The target is a ribosomal L7Ae/L30e/S12e/Gadd45 family protein from Alicyclobacillus sp. SO9, possibly a single domain of it: MIGLARKAGKVSVGSTASFAAVTNRSANAGLLAVDAGGNTSKKFRDKCAFYNIPLLEVFSKEELGRACGRNEATLVTVNDPGFAAKLIEYSGEN

The starting binder is an antibody Fv: VH: QVQLVQSGAEVKKPGSSVKVSCKTSGGNFNRHYYNWVRQAPGQGPEWMGRVYAKYNVANYAQKFQGRITITADKSTSTAYMELSSLTSEDTAIYYCARSSGIIGGDSFLYWGQGTLVTVSS VL: QSVLTQPPSASGTPGQRVTISCSGSSSNIGRESVNWYQHLPGTAPKLLMSSNDKRASGVPARFSGSKSGTSASLAISGLRSEDEADYYCASFDYSLYGWVFGGGTKLTVL

A model of the two together, with the target as the first chain:
């Protein structure tokens, strides 16, 4: 799912790009690595809450990295409503 | 059909540790957070921490930091909570509860039956 | 002391409408949704309401929830004897970075 969104140009990867996607309202969902460090994680969570962006904490740094062509990634945004909705459904509790 | 089944009641002495298990069935263990919530007599519930099962990564409430360990064993679909340096204030019913990890709408729909831990001097 | 504040008790007669309040702060209810749990002694808590006003599966329509500012309310219309239970509000708190609960409200049906 994330790899397909990346190939379609529908993700922002890394801290700078992901914060920008949230603040300019292009992000439809935020992804924060489950094993992310404290300060950056808190700031991203606060921004997603302020801009009313759903936040998923269900992928590791390694998994996000692999999906995005990197060793690891801590922050990713999905910038397409369709891909975001599918990710939320996949991760949602019934 | 999702069920969380916890280990049995325990009686512990002050200064010791307790490890409570939470075995799941009927669902996807790996794609969920397993939370631990306790409730002492006459008190409201208290969230202690959680673990994401797929990666065995935990975070804890500050109050318990340093004496709690929460883990997940994917091979047995079981979450564990260990609490050390017990005092009488730790006497409570301990619950495991499943959540999704979506901030902004998450809830605890599935709960274990509870495990009574009594710390007596 | 619980982070979320609830009245310790509430009461009503069958058929009446009862509300239970839950007061929080800008770090929890003010930014995050509220869940409500029903707790019968000897059992696990049961999810009643999620996302402020969404009833969990199997919960009667006479249960409703709302949120305004940093406060939330659970309403029970058409009160029945089986509604006698403890009720807890809960929310995620961004300052503590974890879940917080109310102290609970014991509902008595007279």
């Amino acid at each position: 799912m994330i790899g397909l969104a990346r190939k379609a140009g529908k993700v922002s990867v890394g801290s700078t790009a992901s914060f920008a996607a949230v603040t300019n309202r292009s992000a439809n969902a935020g992804l924060l690595a489950v094993d992310a460090g404290g300060n950056t994680s808190k700031k991203f969570r606060d921004k997603c809450a302020f801009y009313n962006i759903p936040l998923l904490e269900v992928f590791s740094k390694e998994e996000l990295g692999r999906a995005c062509g990197r060793n690891e990634a801590t922050l990713v945004t999905v910038n397409d409503p369709g891909f975001a909705a599918k990710l939320i459904e996949y991760s949602g509790e019934n | 059909q999702v069920q969380l089944v916890q280990s049995g009641a325990e009686v512990k002495k002050p200064g010791s540790s307790v490890k409570v298990s939470c075995k799941t069935s009927g669902g996807n263990f790996n794609r969920h957070y397993y939370n631990w919530v306790r409730q002492a007599p006459g008190q409201g519930p208290e969230w202690m921490g959680r673990v994401y099962a797929k990666y065995n990564v935990a975070n804890y409430a500050q109050k318990f930091q340093g004496r709690i360990t929460i883990t997940a064993d994917k091979s047995t679909s079981t979450a564990y909570m260990e609490l050390s340096s017990l005092t009488s204030e730790d006497t409570a019913i301990y619950y495991c509860a499943r959540s999704s990890g979506i901030i902004g709408g998450d809830s605890f729909l599935y709960w274990g039956q509870g495990t009574l831990v009594t710390v007596s001097s | 002391q619980s982070v979320l504040t609830q009245p310790p008790s509430a009461s009503g007669t069958p058929g009446q409408r009862v509300t239970i309040s839950c007061s929080g702060s800008s770090s929890n209810i003010g930014r995050e949704s509220v869940n409500w749990y029903q707790h019968l002694p000897g059992t696990a808590p049961k999810l009643l309401m999620s996302s402020n006003d969404k009833r969990a599966s199997g919960v009667p329509a006479r249960f409703s929830g709302s949120k305004s500012g940093t406060s939330a309310s659970l309403a029970i219309s058409g009160l029945r004897s089986e509604d006698e239970a403890d009720y807890y509000c809960a929310s995620f708190d961004y300052s503590l970075y974890g879940w917080v609960f109310g102290g609970g409200t014991k509902l008595t049906v007279l």

The site centers on the target's Pro54 to Ser60 stretch, flanked by Val34, Glu63, a helix bearing Arg45 and Ala49, and the C-terminal region from Ile88 onward. Numbering is sequential along each chain. All structures and effects described here are computed, not measured.

What does heavy-chain I102L do? Ile102, in CDR-H3, rests against the target's Ser91. The mutation is predicted to be beneficial and becomes the running best. Leucine packs on target Leu56 and Ile88 instead, so moving the branch point outward probably lets it reach more hydrophobic partners.

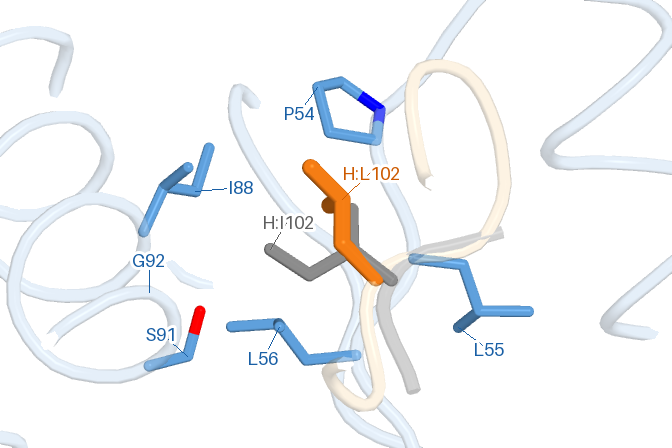
Heavy-chain I102L near target Leu56, Ile88 and Ser91, with the old side chain gray, the new one orange and target residues blue. These views use one predicted model apiece and draw its polar contacts as dashes; the discussion ignores those that don't recur across predictions.

How about heavy-chain Y110R? Tyr110, at the end of CDR-H3, only grazes the target's Asn94. The change is predicted to be neutral and is not kept. Arginine makes the same glancing contact, suggesting that little depends on this peripheral position.

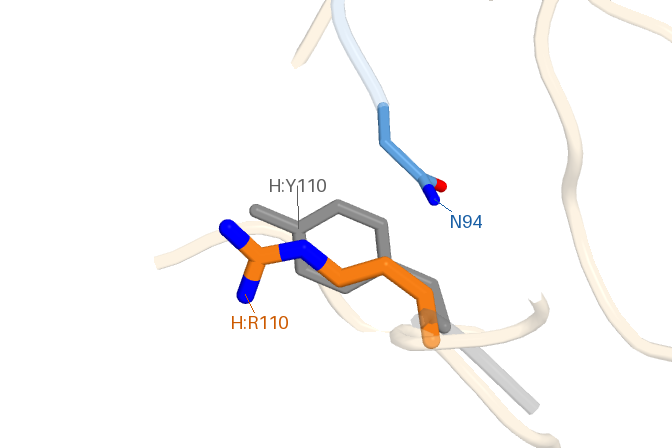
Heavy-chain Y110R beside target Asn94.

What happens with heavy-chain R31K/Y55H? Arg31, in CDR-H1, packs on target Tyr90 and hydrogen-bonds to its backbone. Tyr55, in CDR-H2, lies against target Val34, Phe59 and Ser60 and hydrogen-bonds to Glu63. Predicted affinity increases, and both mutations carry forward. Lys31 forms a salt bridge with target Glu93, while the smaller His55 keeps all of tyrosine's partners except Phe59. The new charge pair may help, but neither mutation is tested alone.

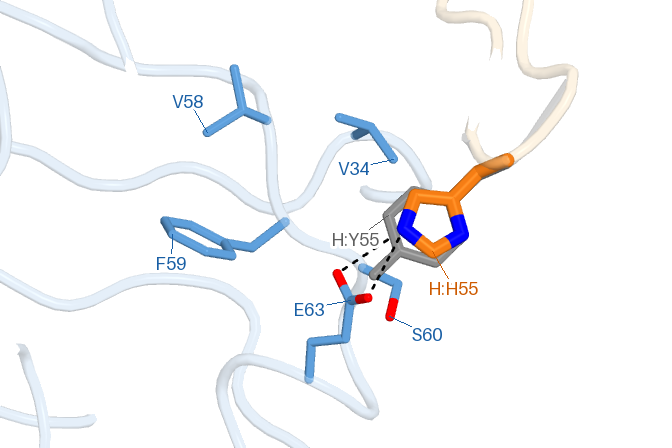
Heavy-chain Y55H with target Val34, Phe59, Ser60 and Glu63.

Where does heavy-chain K54G lead? Lys54, in CDR-H2, forms a salt bridge with the target's Glu63. This candidate comes out behind in the prediction and is dropped. Glycine has no lasting contact with the target, and the missing charge pair is the likely cost.

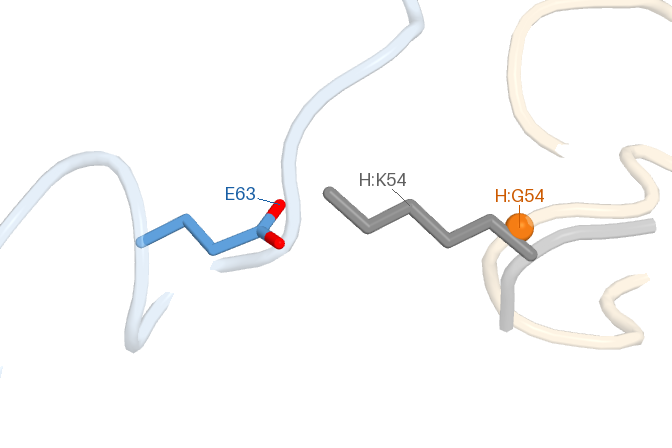
Heavy-chain K54G opposite target Glu63.

What is the effect of heavy-chain S100R? Ser100, in CDR-H3, touches the target's Gly92 and hydrogen-bonds to its backbone. The candidate comes out ahead in the prediction and takes over as the running best. Arginine hydrogen-bonds to target Ser91 and the backbones of Ile88 and Gly92, and lies along Glu93 and Asn94. Its long reach and multiple donors seem to suit the end of this helix, where carbonyl oxygens tend to be exposed.

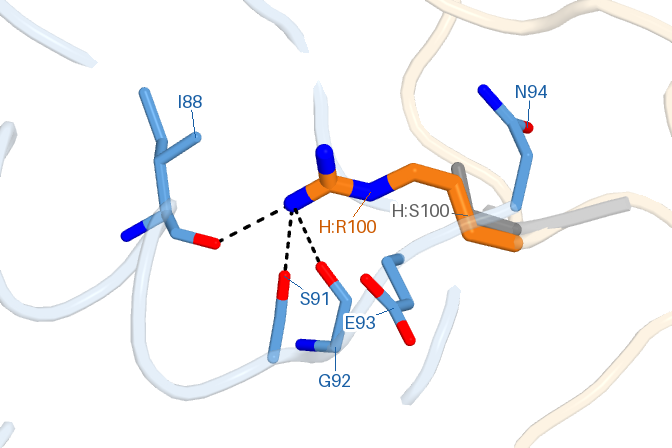
Heavy-chain S100R with target Ile88, Ser91, Gly92, Glu93 and Asn94.

How does heavy-chain F108R fare together with light-chain E32Y? Neither Phe108 in CDR-H3 nor Glu32 in CDR-L1 touches the target consistently. The pair is predicted to be beneficial, and both mutations stay. Arg108 makes no steady contact either, and Tyr32 just brushes target Ala49.

Their neighbors change more. Light-chain Arg31 now packs on target Ala49 and hydrogen-bonds to its backbone, and light-chain Tyr97 meets target Glu57. Meanwhile, heavy-chain His32, Arg98 and Arg100 each lose a backbone hydrogen bond to the target's tail. The gain may be indirect and cannot be assigned to either mutation.

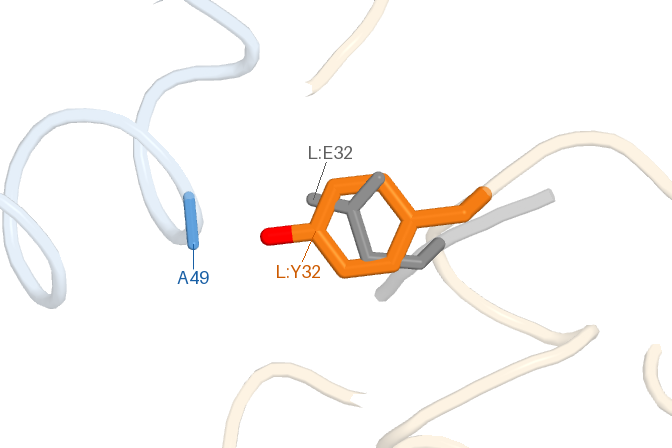
Light-chain E32Y next to target Ala49.

What follows from heavy-chain Y33R? Tyr33, in CDR-H1, packs against the target's Glu57 and hydrogen-bonds to its backbone. Predicted affinity decreases sharply, so tyrosine stays. Arginine retains both contacts, although light-chain Arg31 loses its hydrogen bond to target Ala49. The contacts hardly explain so large a drop; perhaps a rigid ring fits here better than a flexible, charged chain.

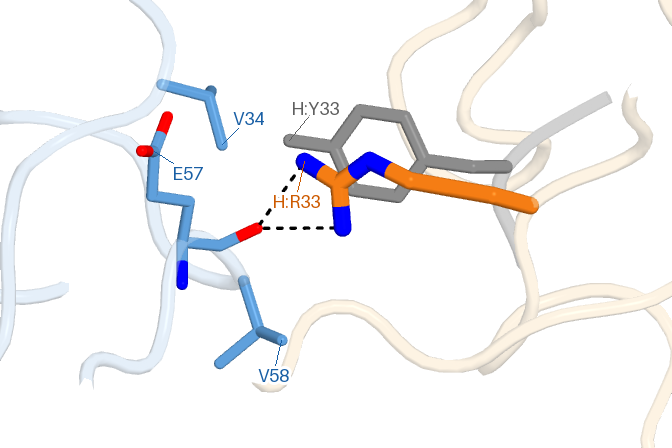
Heavy-chain Y33R with target Val34, Glu57 and Val58.

What about heavy-chain H32N/G104Y? His32, in CDR-H1, skims the target's Asn94, and Gly104, in CDR-H3, skims Pro54. The combination is predicted to be strongly deleterious and is discarded. Asn32 grazes target Glu93, Tyr104 presses on Ala49, Pro54 and Leu55, and the antibody shifts position. Heavy-chain Arg100 loses its hydrogen bond to target Ile88, and light-chain Arg31 lets go of Ala49. The added bulk may be displacing the binder, though two changes leave the cause open.

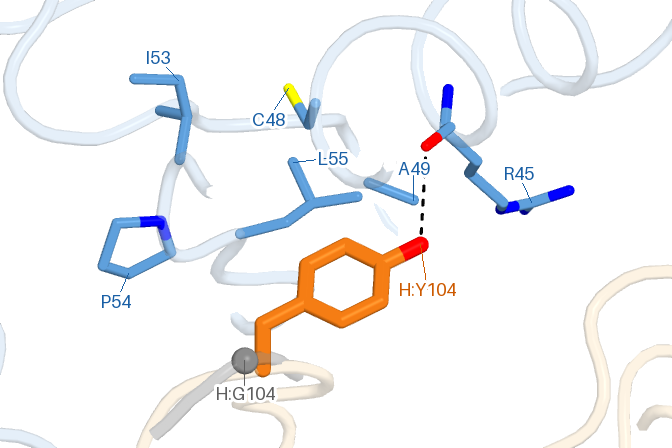
Heavy-chain G104Y with target Ala49, Pro54 and Leu55.

And heavy-chain G104Y by itself? The same glycine, lightly touching target Pro54, is replaced while heavy-chain His32 remains. This candidate falls far behind in the prediction and is also set aside. Tyrosine packs on target Asn52 and Pro54 and hydrogen-bonds to Asn52, yet the mutation is enough for a large loss. The loop probably needs glycine's small size or backbone freedom more than extra contacts.

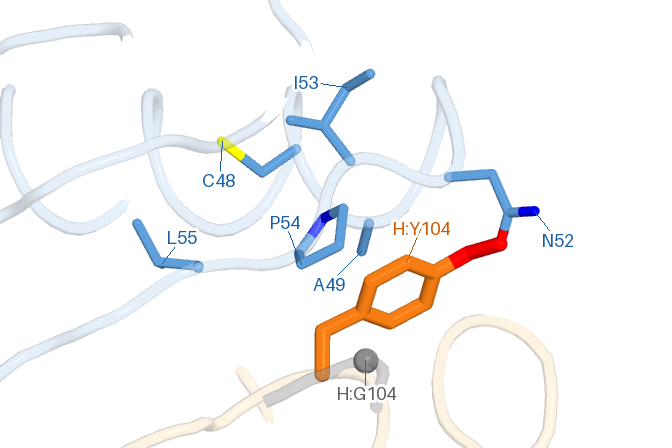
Heavy-chain G104Y with target Asn52, Ile53 and Pro54.

What comes of light-chain A56P? Ala56, in CDR-L2, has no stable contact with the target. Predicted affinity is essentially unchanged, and the running best stands. Proline also sits clear of the target, so any stiffening of the backbone apparently matters little to the interface.

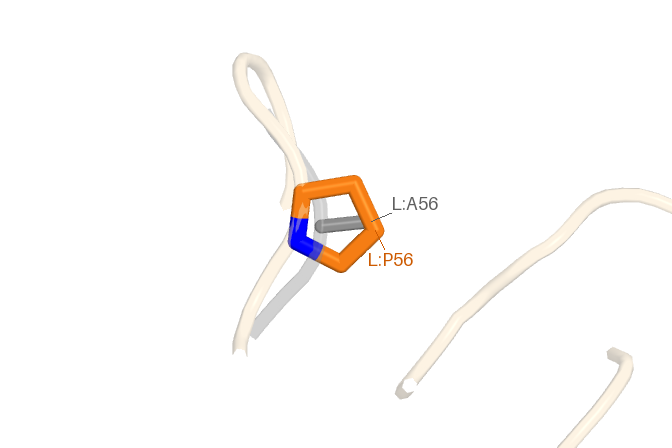
Light-chain A56P, with no target residue near enough to draw.

How does heavy-chain H55R compare? His55 packs on target Val34 and Ser60 and hydrogen-bonds to Glu63. Arginine is predicted to be deleterious and is not adopted. It holds only the Val34 contact, which heavy-chain Val57 now loses. Despite its positive charge, it does not pair with Glu63. A ring carrying a hydrogen-bond donor, as in histidine or tyrosine, seems better shaped for this spot.

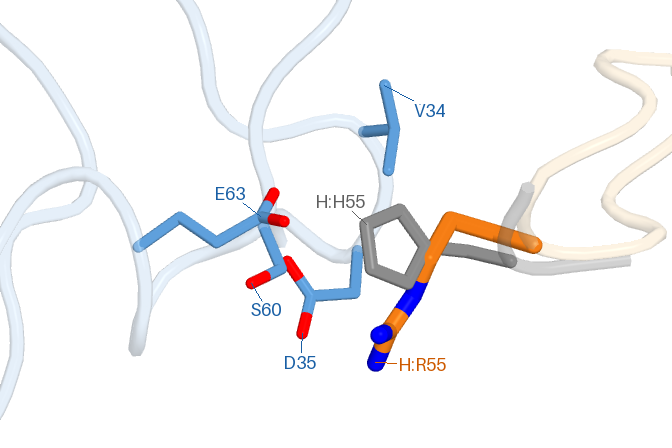
Heavy-chain H55R with target Val34, Ser60 and Glu63.

What does heavy-chain H55F/G101F do? His55 has the contacts just described, and Gly101, in CDR-H3, makes a backbone-to-backbone hydrogen bond with target Glu57. Predicted affinity decreases steeply, and neither mutation is kept. The antibody no longer settles into a reliable modelled position. Phe55 cannot hydrogen-bond to target Glu63, and Phe101 may crowd the backbone pairing, but this candidate cannot separate the two effects.

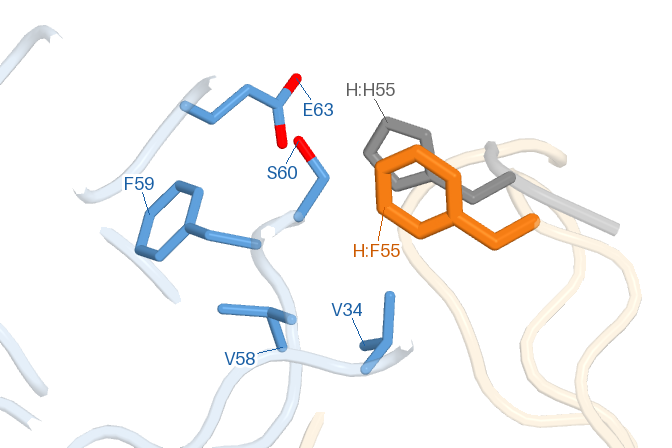
Heavy-chain H55F with target Val34, Ser60 and Glu63.

How does light-chain K54E turn out? Lys54, in CDR-L2, makes no regular contact with the target. The charge reversal is predicted to be neutral and is left out. Glutamate finds no partner either, which suggests the position is too remote for its charge to count.

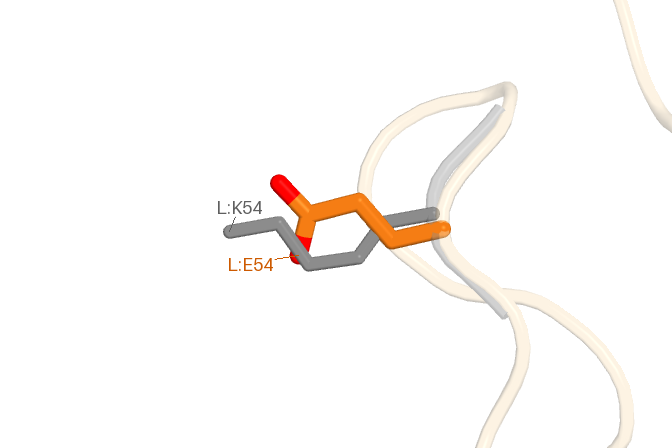
Light-chain K54E, with no target residue in drawing range.

What happens with light-chain Y32R? Tyr32 sits at the edge of the interface, just touching target Ala49. This candidate comes out behind in the prediction, so tyrosine remains. Arginine packs more fully on Ala49, but the neighboring light-chain Arg31 loses its hydrogen bond to that residue's backbone. Two adjacent arginines may repel each other or compete for space.

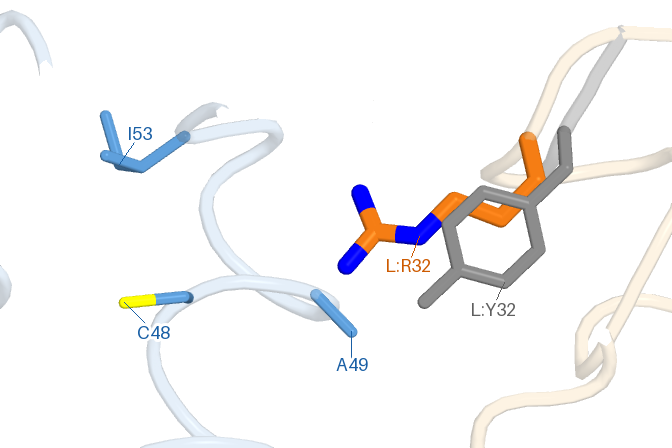
Light-chain Y32R with target Cys48, Ala49 and Ile53.

What is the effect of heavy-chain R50E? Arg50, in CDR-H2, forms a salt bridge with target Glu57. The mutation is predicted to be neutral, leaving the running best as it is. Glutamate makes no steady contact, and the hydrogen bond from light-chain Arg31 to target Ala49 disappears too. The contacts do not explain this tolerance, but the result suggests that neither interaction is essential.

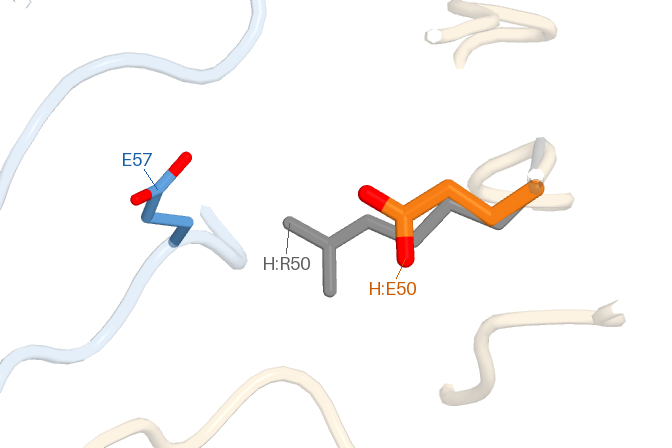
Heavy-chain R50E opposite target Glu57.

Where does heavy-chain G101K lead? Gly101 pairs its backbone with that of target Glu57. Lysine is predicted to be severely deleterious and is not retained. As in the candidate containing Phe101, no dependable binding arrangement emerges, and this time only one residue has changed. The close backbone approach probably leaves no room for a long side chain, even one complementary in charge to Glu57.

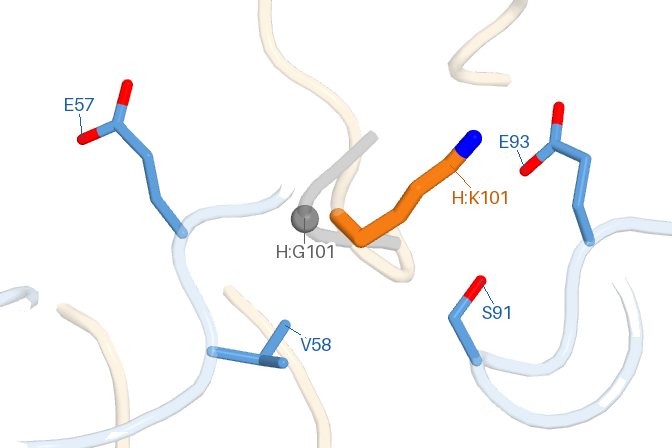
Heavy-chain G101K with target Glu57, Val58, Ser91 and Glu93.

The best design overall combines heavy-chain R31K/Y55H/S100R/I102L/F108R with light-chain E32Y. It comes out far ahead of the start in the prediction, with a confidently modelled interface: VH: QVQLVQSGAEVKKPGSSVKVSCKTSGGNFNKHYYNWVRQAPGQGPEWMGRVYAKHNVANYAQKFQGRITITADKSTSTAYMELSSLTSEDTAIYYCARSRGLIGGDSRLYWGQGTLVTVSS VL: QSVLTQPPSASGTPGQRVTISCSGSSSNIGRYSVNWYQHLPGTAPKLLMSSNDKRASGVPARFSGSKSGTSASLAISGLRSEDEADYYCASFDYSLYGWVFGGGTKLTVL

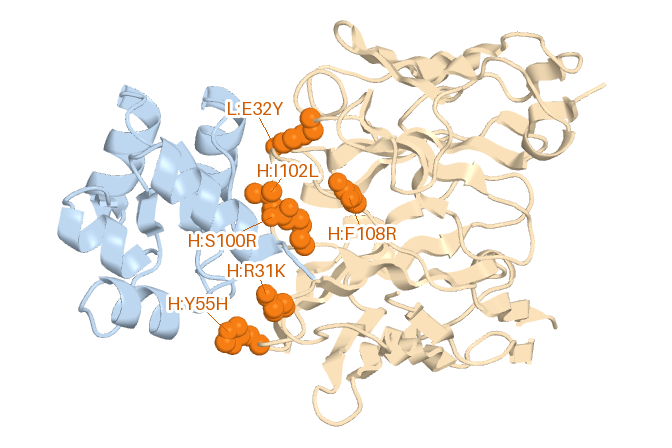
The final complex, with the target pale blue, the binder pale orange and the side chains that differ from the start as orange spheres.

For this target, the predictions favor a CDR-H3 that pairs backbone to backbone, with heavy-chain Gly101 against target Glu57 and Ile103 against Leu55. Within that loop, they favor leucine at 102 for the hydrophobic patch of target Leu56 and Ile88, and arginine at 100 to reach the backbone of Ile88. Elsewhere on the heavy chain, they prefer tyrosine at 33 against target Glu57, and both lysine at 54 and a hydrogen-bonding ring at 55 for target Glu63.

Heavy-chain Tyr52 on target Val34 and Val58, and light-chain Tyr94 and Tyr97 on the Arg45 to Ala49 helix, complete the interface, though none is varied. Heavy-chain Lys31 and Arg108 and light-chain Tyr32 are supported as parts of paired changes.

The predictions disfavor large side chains at heavy-chain 101 and 104, and arginine at heavy-chain 33 or 55 or light-chain 32. Charge matters selectively: losing the salt bridge to target Glu63 lowers predicted affinity, while losing the one to Glu57 makes little difference.